# Designing a minibinder for an acidic patch on a Flaviflexus histidine phosphatase

An aspartate in a surface loop marks the middle of this site on a histidine phosphatase from Flaviflexus. More aspartates and glutamates lie in the loops around it, and a short stretch of helix borders the patch. The binder is a helical miniprotein of 93 residues. All structures here are models, and every effect on binding is a computed estimate that has not been tested in the lab.

Target sequence: MKLVLMRHANAAGGSPDIARRLDDEGRAQAKARGKDLASFDFDVALVSAASRTKETFRLLQLDVEDVREESDLYFGSHETILLLLNSLPDTAETVLVVGHEPTISQAAAIFGAESERAQEIRGGVSPSTAIVLEFKNWNGPAEIVEIFAN

Starting binder: QINFRRALQYFQELVDKLQHKRRRAGRMRQAFRDAQAALRRSGGRNREENEREVAFARGLLQEAQENFAKAQRRLADFIPTLLAALRQELASQ

The two are predicted to dock like this:
Amino acid sequence: MKLVLMRHANAAGGSPDIARRLDDEGRAQAKARGKDLASFDFDVALVSAASRTKETFRLLQLDVEDVREESDLYFGSHETILLLLNSLPDTAETVLVVGHEPTISQAAAIFGAESERAQEIRGGVSPSTAIVLEFKNWNGPAEIVEIFAN
Amino acid sequence: QINFRRALQYFQELVDKLQHKRRRAGRMRQAFRDAQAALRRSGGRNREENEREVAFARGLLQEAQENFAKAQRRLADFIPTLLAALRQELASQ
Repeated sequence: MKLVLMRHANAAGGSPDIARRLDDEGRAQAKARGKDLASFDFDVALVSAASRTKETFRLLQLDVEDVREESDLYFGSHETILLLLNSLPDTAETVLVVGHEPTISQAAAIFGAESERAQEIRGGVSPSTAIVLEFKNWNGPAEIVEIFAN
Repeated sequence: QINFRRALQYFQELVDKLQHKRRRAGRMRQAFRDAQAALRRSGGRNREENEREVAFARGLLQEAQENFAKAQRRLADFIPTLLAALRQELASQ
């Protein structure tokens, strides 16, 4: 099973926080990352309810039929991500999550704690970073198999 | 040991996944055909870029076809389990 944990692309300032949009750099980042992720055959995409995460996902232009907006990802932790994964059909084997720092890097480091590459992401990740984790099952450890960064 | 209601639910999930992979393979096939047509229309201009686009679309199609075949095998391999669960359910009535 594969999980791709992605931080939204670069966002402009503004208020309220949930309504902040991507800036020009962020839009370019999202489009470029979409090319890196195009070969993944995602069964489900879980997207945080913030404007910046939804805009990031839209600009990835991925071929995904099951896209779920998840308000719990806006303030959630790695535990939120696990709960969502375990709520999916047993046949959901390739999943994208578009979320926020620090949750994305913390979740990747916790799930991939035994992976040699965990140290690369423990300090946090830049906007549009996508971390590819490979699991035998969602409740076991993962291997960090690829990192796409700017 | 799996009860029939649980086995039937999982079978439905396998069917849904099969149909998803079938639709994706169809979309990747169309994308490959479109890339081939664009290469033919280029008349040699941007040939290397168009050839890279054809190769990329071919790769996506091949992966989608493999995923569809995998979904077919998983569905077929589960049928004996579904039938066994049904027989056990009927015998308990």

The central aspartate is the target's Asp41. The binder's first helix runs past the target's Asp90, Thr91, Glu93, Asp43, Asp41, Glu65 and Asp63, while its second helix lies beside Lys35, Ala38 and Ser39. All mutations are in the binder, and each trial is compared with the best design so far.

## The edges of the site

Trial 1, F56K, gives a predicted loss. Phe56 on the binder's second helix only grazes the target's Lys35 and Ala38, and lysine finds no lasting contact. Placing a positive charge near Lys35 may be unhelpful, but such faint contacts explain little.

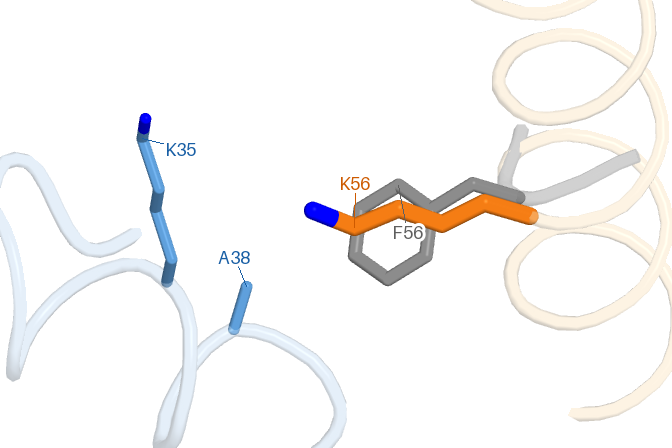
F56K beside the target's Lys35 and Ala38, with the old side chain in gray, the new one in orange and target residues in blue. Only one of the repeated predictions is pictured each time, with dashes for its possible hydrogen bonds; the text goes by what most predictions agree on, which may be fewer bonds.

Trial 2, E13L/E63L, leaves the prediction about level. The binder's Leu13 rests on the target's Pro89 and Thr91 as glutamate did, shedding both a charge clash with Asp90 and a hydrogen bond to its backbone. The binder's Leu63 sits more firmly against the target's Ser39, and its Glu53 gains a salt bridge to Lys35. Gains and losses may cancel, and neither mutation is kept.

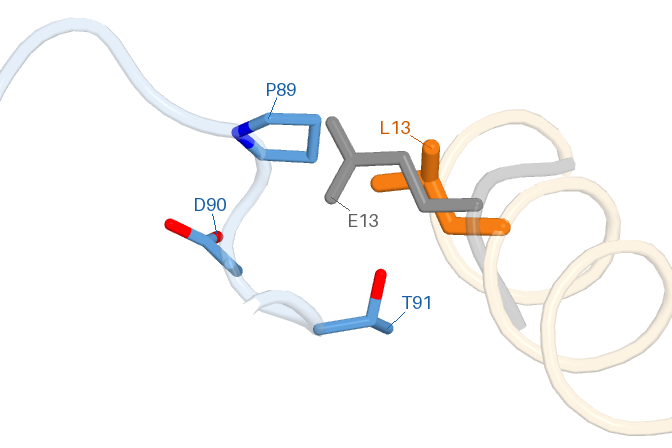
E13L with the target's Pro89, Asp90 and Thr91.

## The acidic loops

With K17N/R23K in trial 3, the modelled interaction gets much weaker. The binder's Lys17 normally forms salt bridges with the target's Asp43 and Glu93, lies against Thr91 and hydrogen bonds to its backbone. The binder's Arg23 pairs with Glu65. The variant has no reliable placement, and since position 23 keeps its charge, the short, neutral Asn17 is the likelier cause.

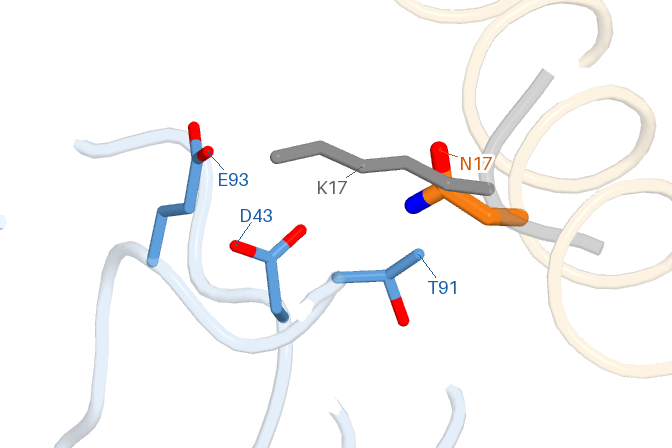
K17N with the target's Asp43, Thr91 and Glu93.

Trial 4 makes R23N alone, and the ranking hardly moves. Asparagine replaces the salt bridge to the target's Glu65 with a hydrogen bond, while the binder's Lys21 gains one to the backbone of Asp41. A charge at position 23 thus looks dispensable, though Arg23 stays.

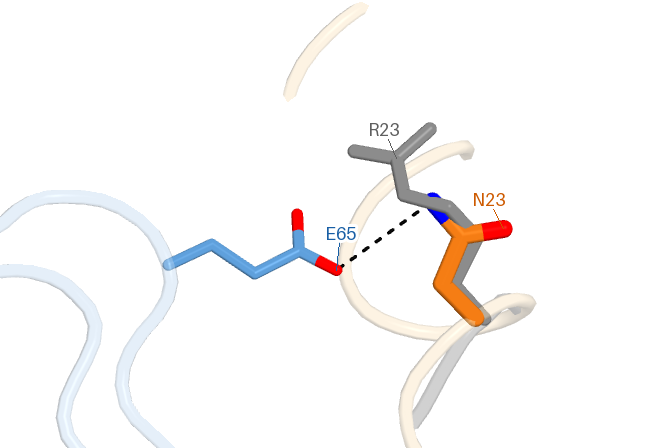
R23N beside the target's Glu65.

R24I, in trial 5, comes out far behind in the prediction. The binder's Arg24 lies against the target's Asp41 and forms salt bridges with both Asp41 and Asp63. Isoleucine has neither the reach nor the charge to link two carboxylates, which probably explains why no convincing complex forms.

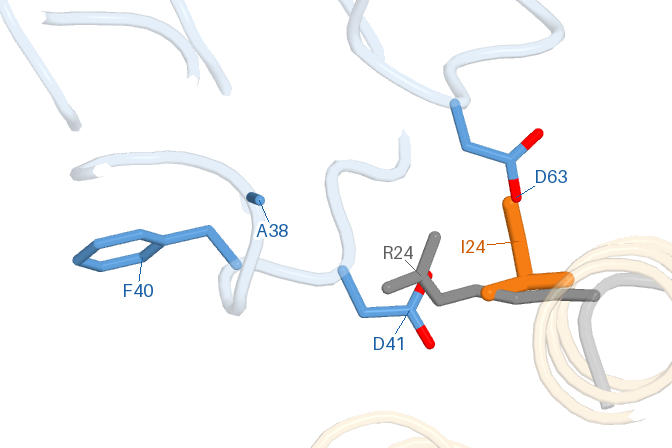
R24I, laid onto the earlier design's pose, with the target's Ala38, Phe40, Asp41 and Asp63.

Trial 6, K17F/N67I, brings a large predicted loss. Phenylalanine cannot reproduce Lys17's bonds to the target's Asp43, Glu93 and Thr91, and isoleucine cannot supply the hydrogen bond from the binder's Asn67 to Asp41. The binding mode becomes uncertain, and either hydrophobic replacement could be responsible.

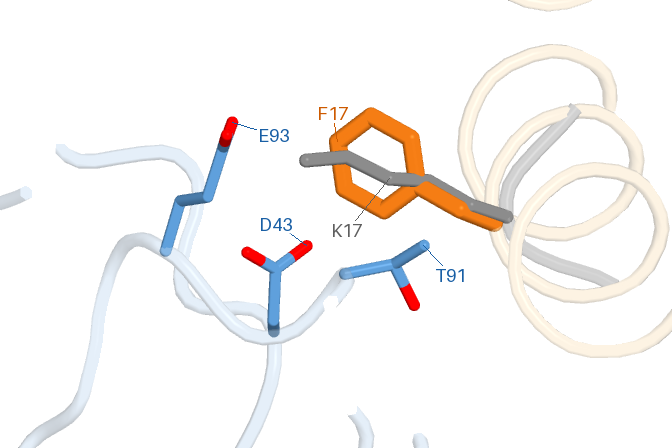
K17F, superposed on the earlier design's pose, with the target's Asp43, Thr91 and Glu93.

In trial 7, K21E/R23Y ranks far lower. The binder's Lys21 lies along the target's Asp41 and pairs with both Asp41 and Asp43, so glutamate would put a negative charge beside two others. Tyr23 also gives up the salt bridge to Glu65. No dependable pose emerges, and because position 23 has already tolerated losing its charge, the reversal at 21 is the stronger suspect.

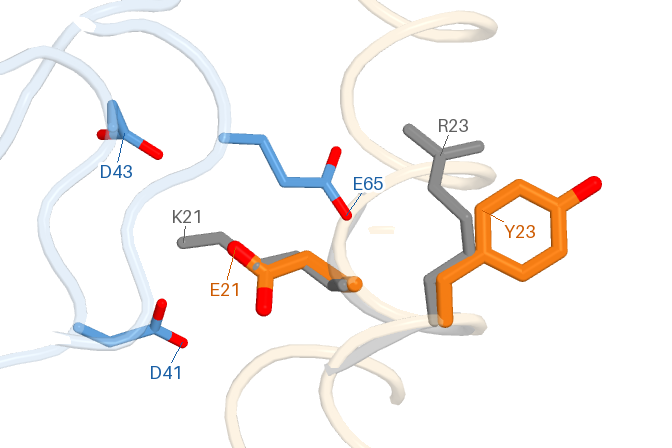
K21E/R23Y, placed on the earlier design's pose, with the target's Asp41, Asp43 and Glu65.

Trial 8 combines K17R/K21Y, and the modelled interaction weakens sharply. Arginine keeps the charge at 17, but its broad tip may fit poorly among the target's Asp43, Thr91 and Glu93. Tyrosine cannot replace Lys21's salt bridges to Asp41 and Asp43. With no trustworthy pose, the two effects cannot be separated.

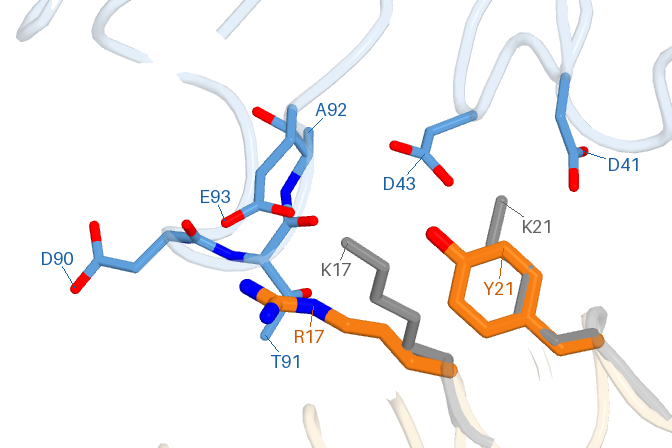
K17R/K21Y, overlaid on the earlier design's pose, with the target's Asp41, Asp43, Asp90, Thr91, Ala92 and Glu93.

K17T by itself, in trial 9, falls far behind in the prediction. Threonine is too short to span the target's Asp43, Glu93 and Thr91 backbone, and it carries no charge. This one mutation is enough to leave the binder without a settled position, suggesting that Lys17 is an anchor.

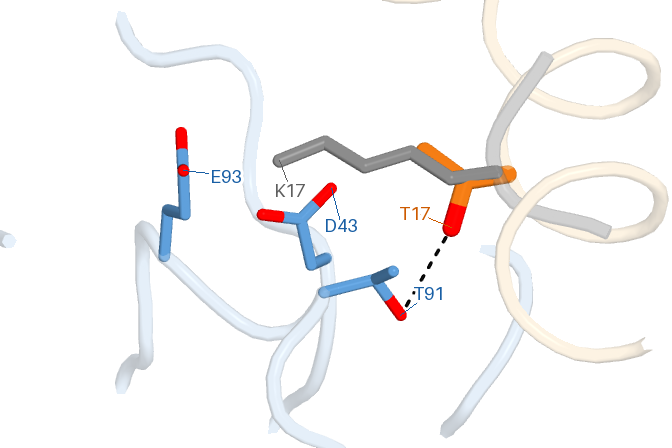
K17T with the target's Asp43, Thr91 and Glu93.

Trial 10 is K21N, and the predicted loss is large. Asparagine only brushes the target's Asp41, and both of the lysine's salt bridges vanish. The binder's His20 gains a hydrogen bond to Asp41 but no longer rests on Glu65, while its Tyr10 and Leu14 come away from Thr91. Lys21 therefore seems to help seat the whole first helix.

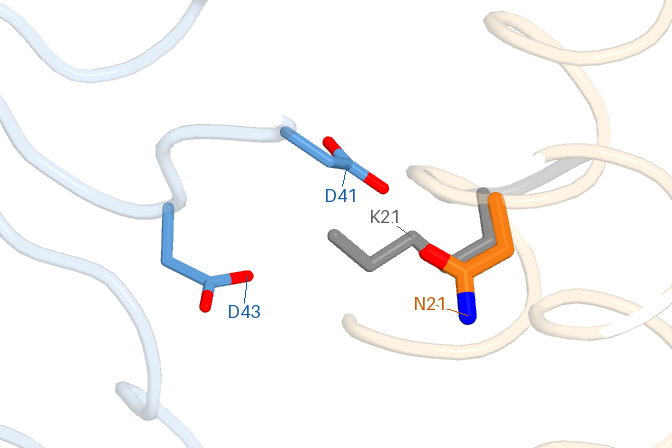
K21N beside the target's Asp41 and Asp43.

For R27H/R74Y in trial 11, predicted binding drops steeply. The binder's Arg27 bridges the target's Asp63 and Glu65, and Arg74 on its second helix pairs with Glu93. Histidine is shorter and mostly neutral, and tyrosine is uncharged, so both ends of the acidic patch would lose a partner. The pose is unreliable, and neither mutation can be singled out.

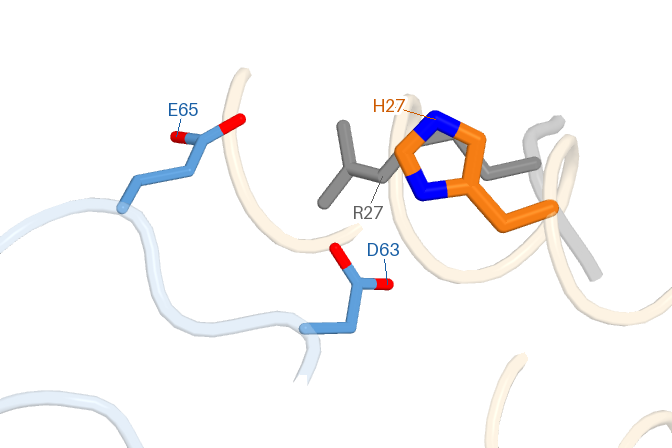
R27H with the target's Asp63 and Glu65.

Trial 12, R24V/M28F, also ranks much lower. Valine removes Arg24's links to the target's Asp41 and Asp63, while a rigid ring replaces the binder's flexible Met28 against Asp63. The model cannot place this variant with confidence. Given the result with R24I, valine could account for that alone, so little is learned about Phe28.

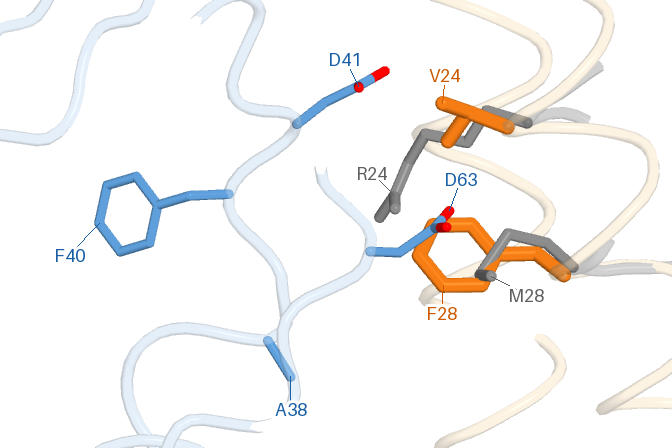
R24V/M28F, set on the earlier design's pose, with the target's Ala38, Phe40, Asp41 and Asp63.

With R23L/R24K in trial 13, the modelled interaction gets weaker. The binder's Lys24 keeps the salt bridge to the target's Asp41 but merely touches Asp63. Leu23 loses hold of Glu65, and the binder's His20 loses its hydrogen bond there too. The setback is milder than with isoleucine or valine at 24, which suggests that a long, positive side chain preserves part of arginine's role. Either mutation may contribute to the loss.

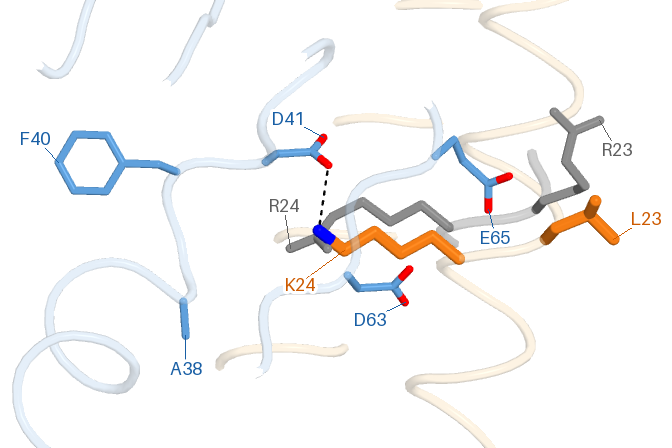
R23L/R24K with the target's Ala38, Phe40, Asp41, Asp63 and Glu65.

Trial 14, H20R, comes out ahead in the prediction. The binder's His20 touches the target's Glu65 and hydrogen bonds to it, whereas arginine keeps only the packing. With no new salt bridge, the contacts do not explain the gain, although extra positive charge facing an acidic surface plausibly helps. H20R is carried forward in the new best design so far.

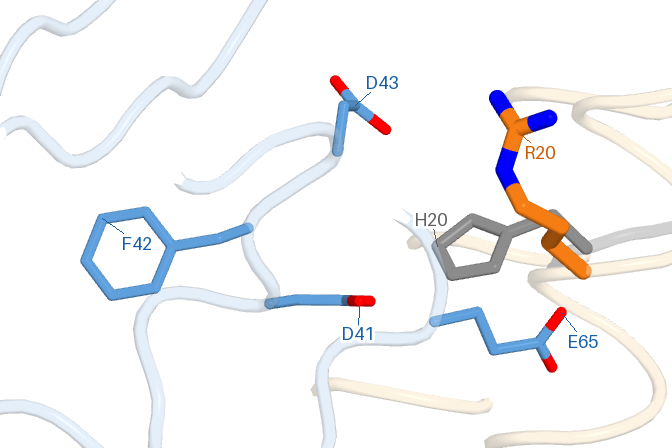
H20R with the target's Asp41, Phe42, Asp43 and Glu65.

## The flanks at Asp90 and Lys35

R6N, in trial 15, makes no appreciable difference to the prediction. The binder's Arg6 pairs with the target's Asp90 in the starting model, but scarcely reaches it in the best design so far. Asparagine makes no stable contact, so there was apparently little to lose. Arg6 is retained.

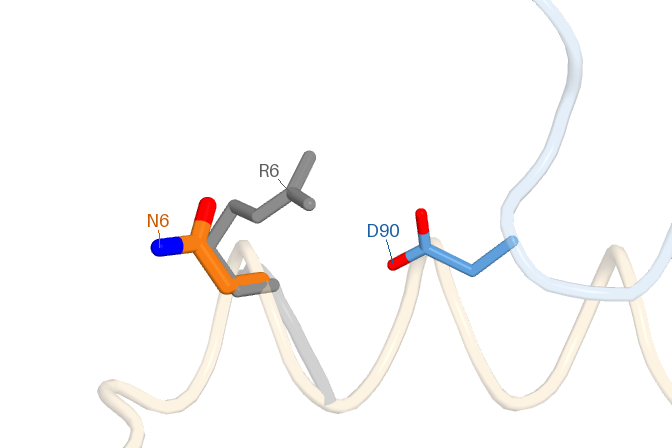
R6N near the target's Asp90.

Trial 16, F56K/L60I, yields a predicted gain. The binder's Phe56, which now rests on the target's Ala38, gives way to a lysine that hydrogen bonds to the backbone of Lys35. Ile60 keeps leucine's contact with Ser39 but loses the one with Ala38, and the binder's Arg27 settles against Glu65. F56K alone ranked lower in trial 1, so its effect may depend on Ile60, Arg20 or both, or the gain may come from Ile60 itself. Both mutations are kept.

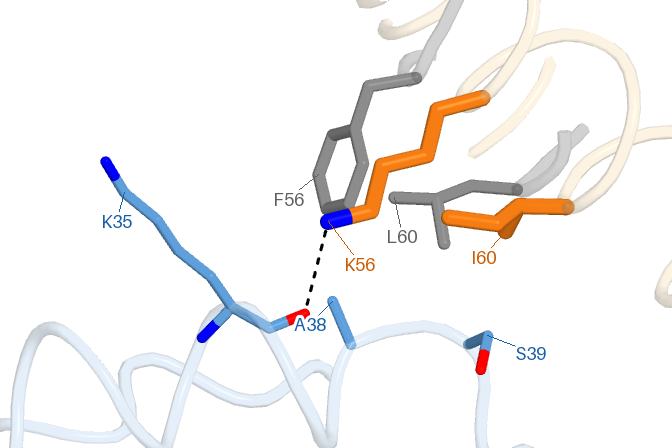
F56K/L60I with the target's Lys35, Ala38 and Ser39.

## What the target wants

The best design overall carries H20R/F56K/L60I. It ranks far higher than the starting binder, and its interface is predicted with confidence.

Final binder: QINFRRALQYFQELVDKLQRKRRRAGRMRQAFRDAQAALRRSGGRNREENEREVAKARGILQEAQENFAKAQRRLADFIPTLLAALRQELASQ

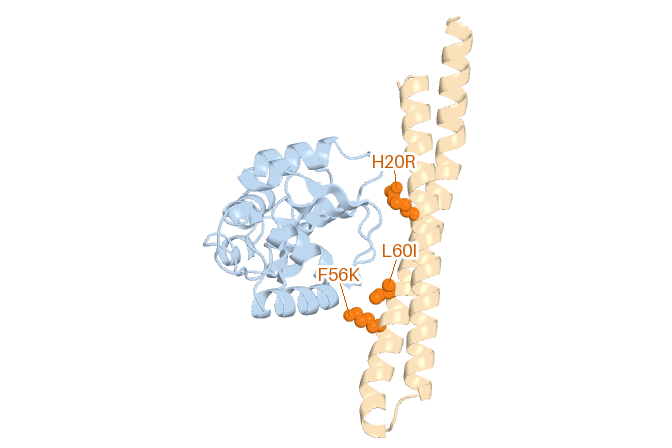
The final complex, with the target in pale blue, the binder in pale orange and side chains that differ from the start as orange spheres.

The predictions favor long, positive side chains along the binder's first helix, especially where each can reach two target carboxylates. Lys17 serves Asp43 and Glu93, Lys21 serves Asp41 and Asp43, and Arg24 serves Asp41 and Asp63. Single mutations support all three. The binder's Arg27, Asn67 and Arg74 extend this polar network, though each was changed only alongside another residue. Arginine is preferred to histidine at binder position 20, beside the target's Glu65.

The margins look more forgiving. Binder positions 6 and 23 accept asparagine, and 13 and 63 accept leucine together. Against the target's Lys35 and Ser39, the models favor Lys56 with Ile60 in the presence of Arg20. What they argue against most clearly is a short or uncharged side chain at 17, 21 or 24, and probably any acidic residue facing the target's Asp41 and Asp43.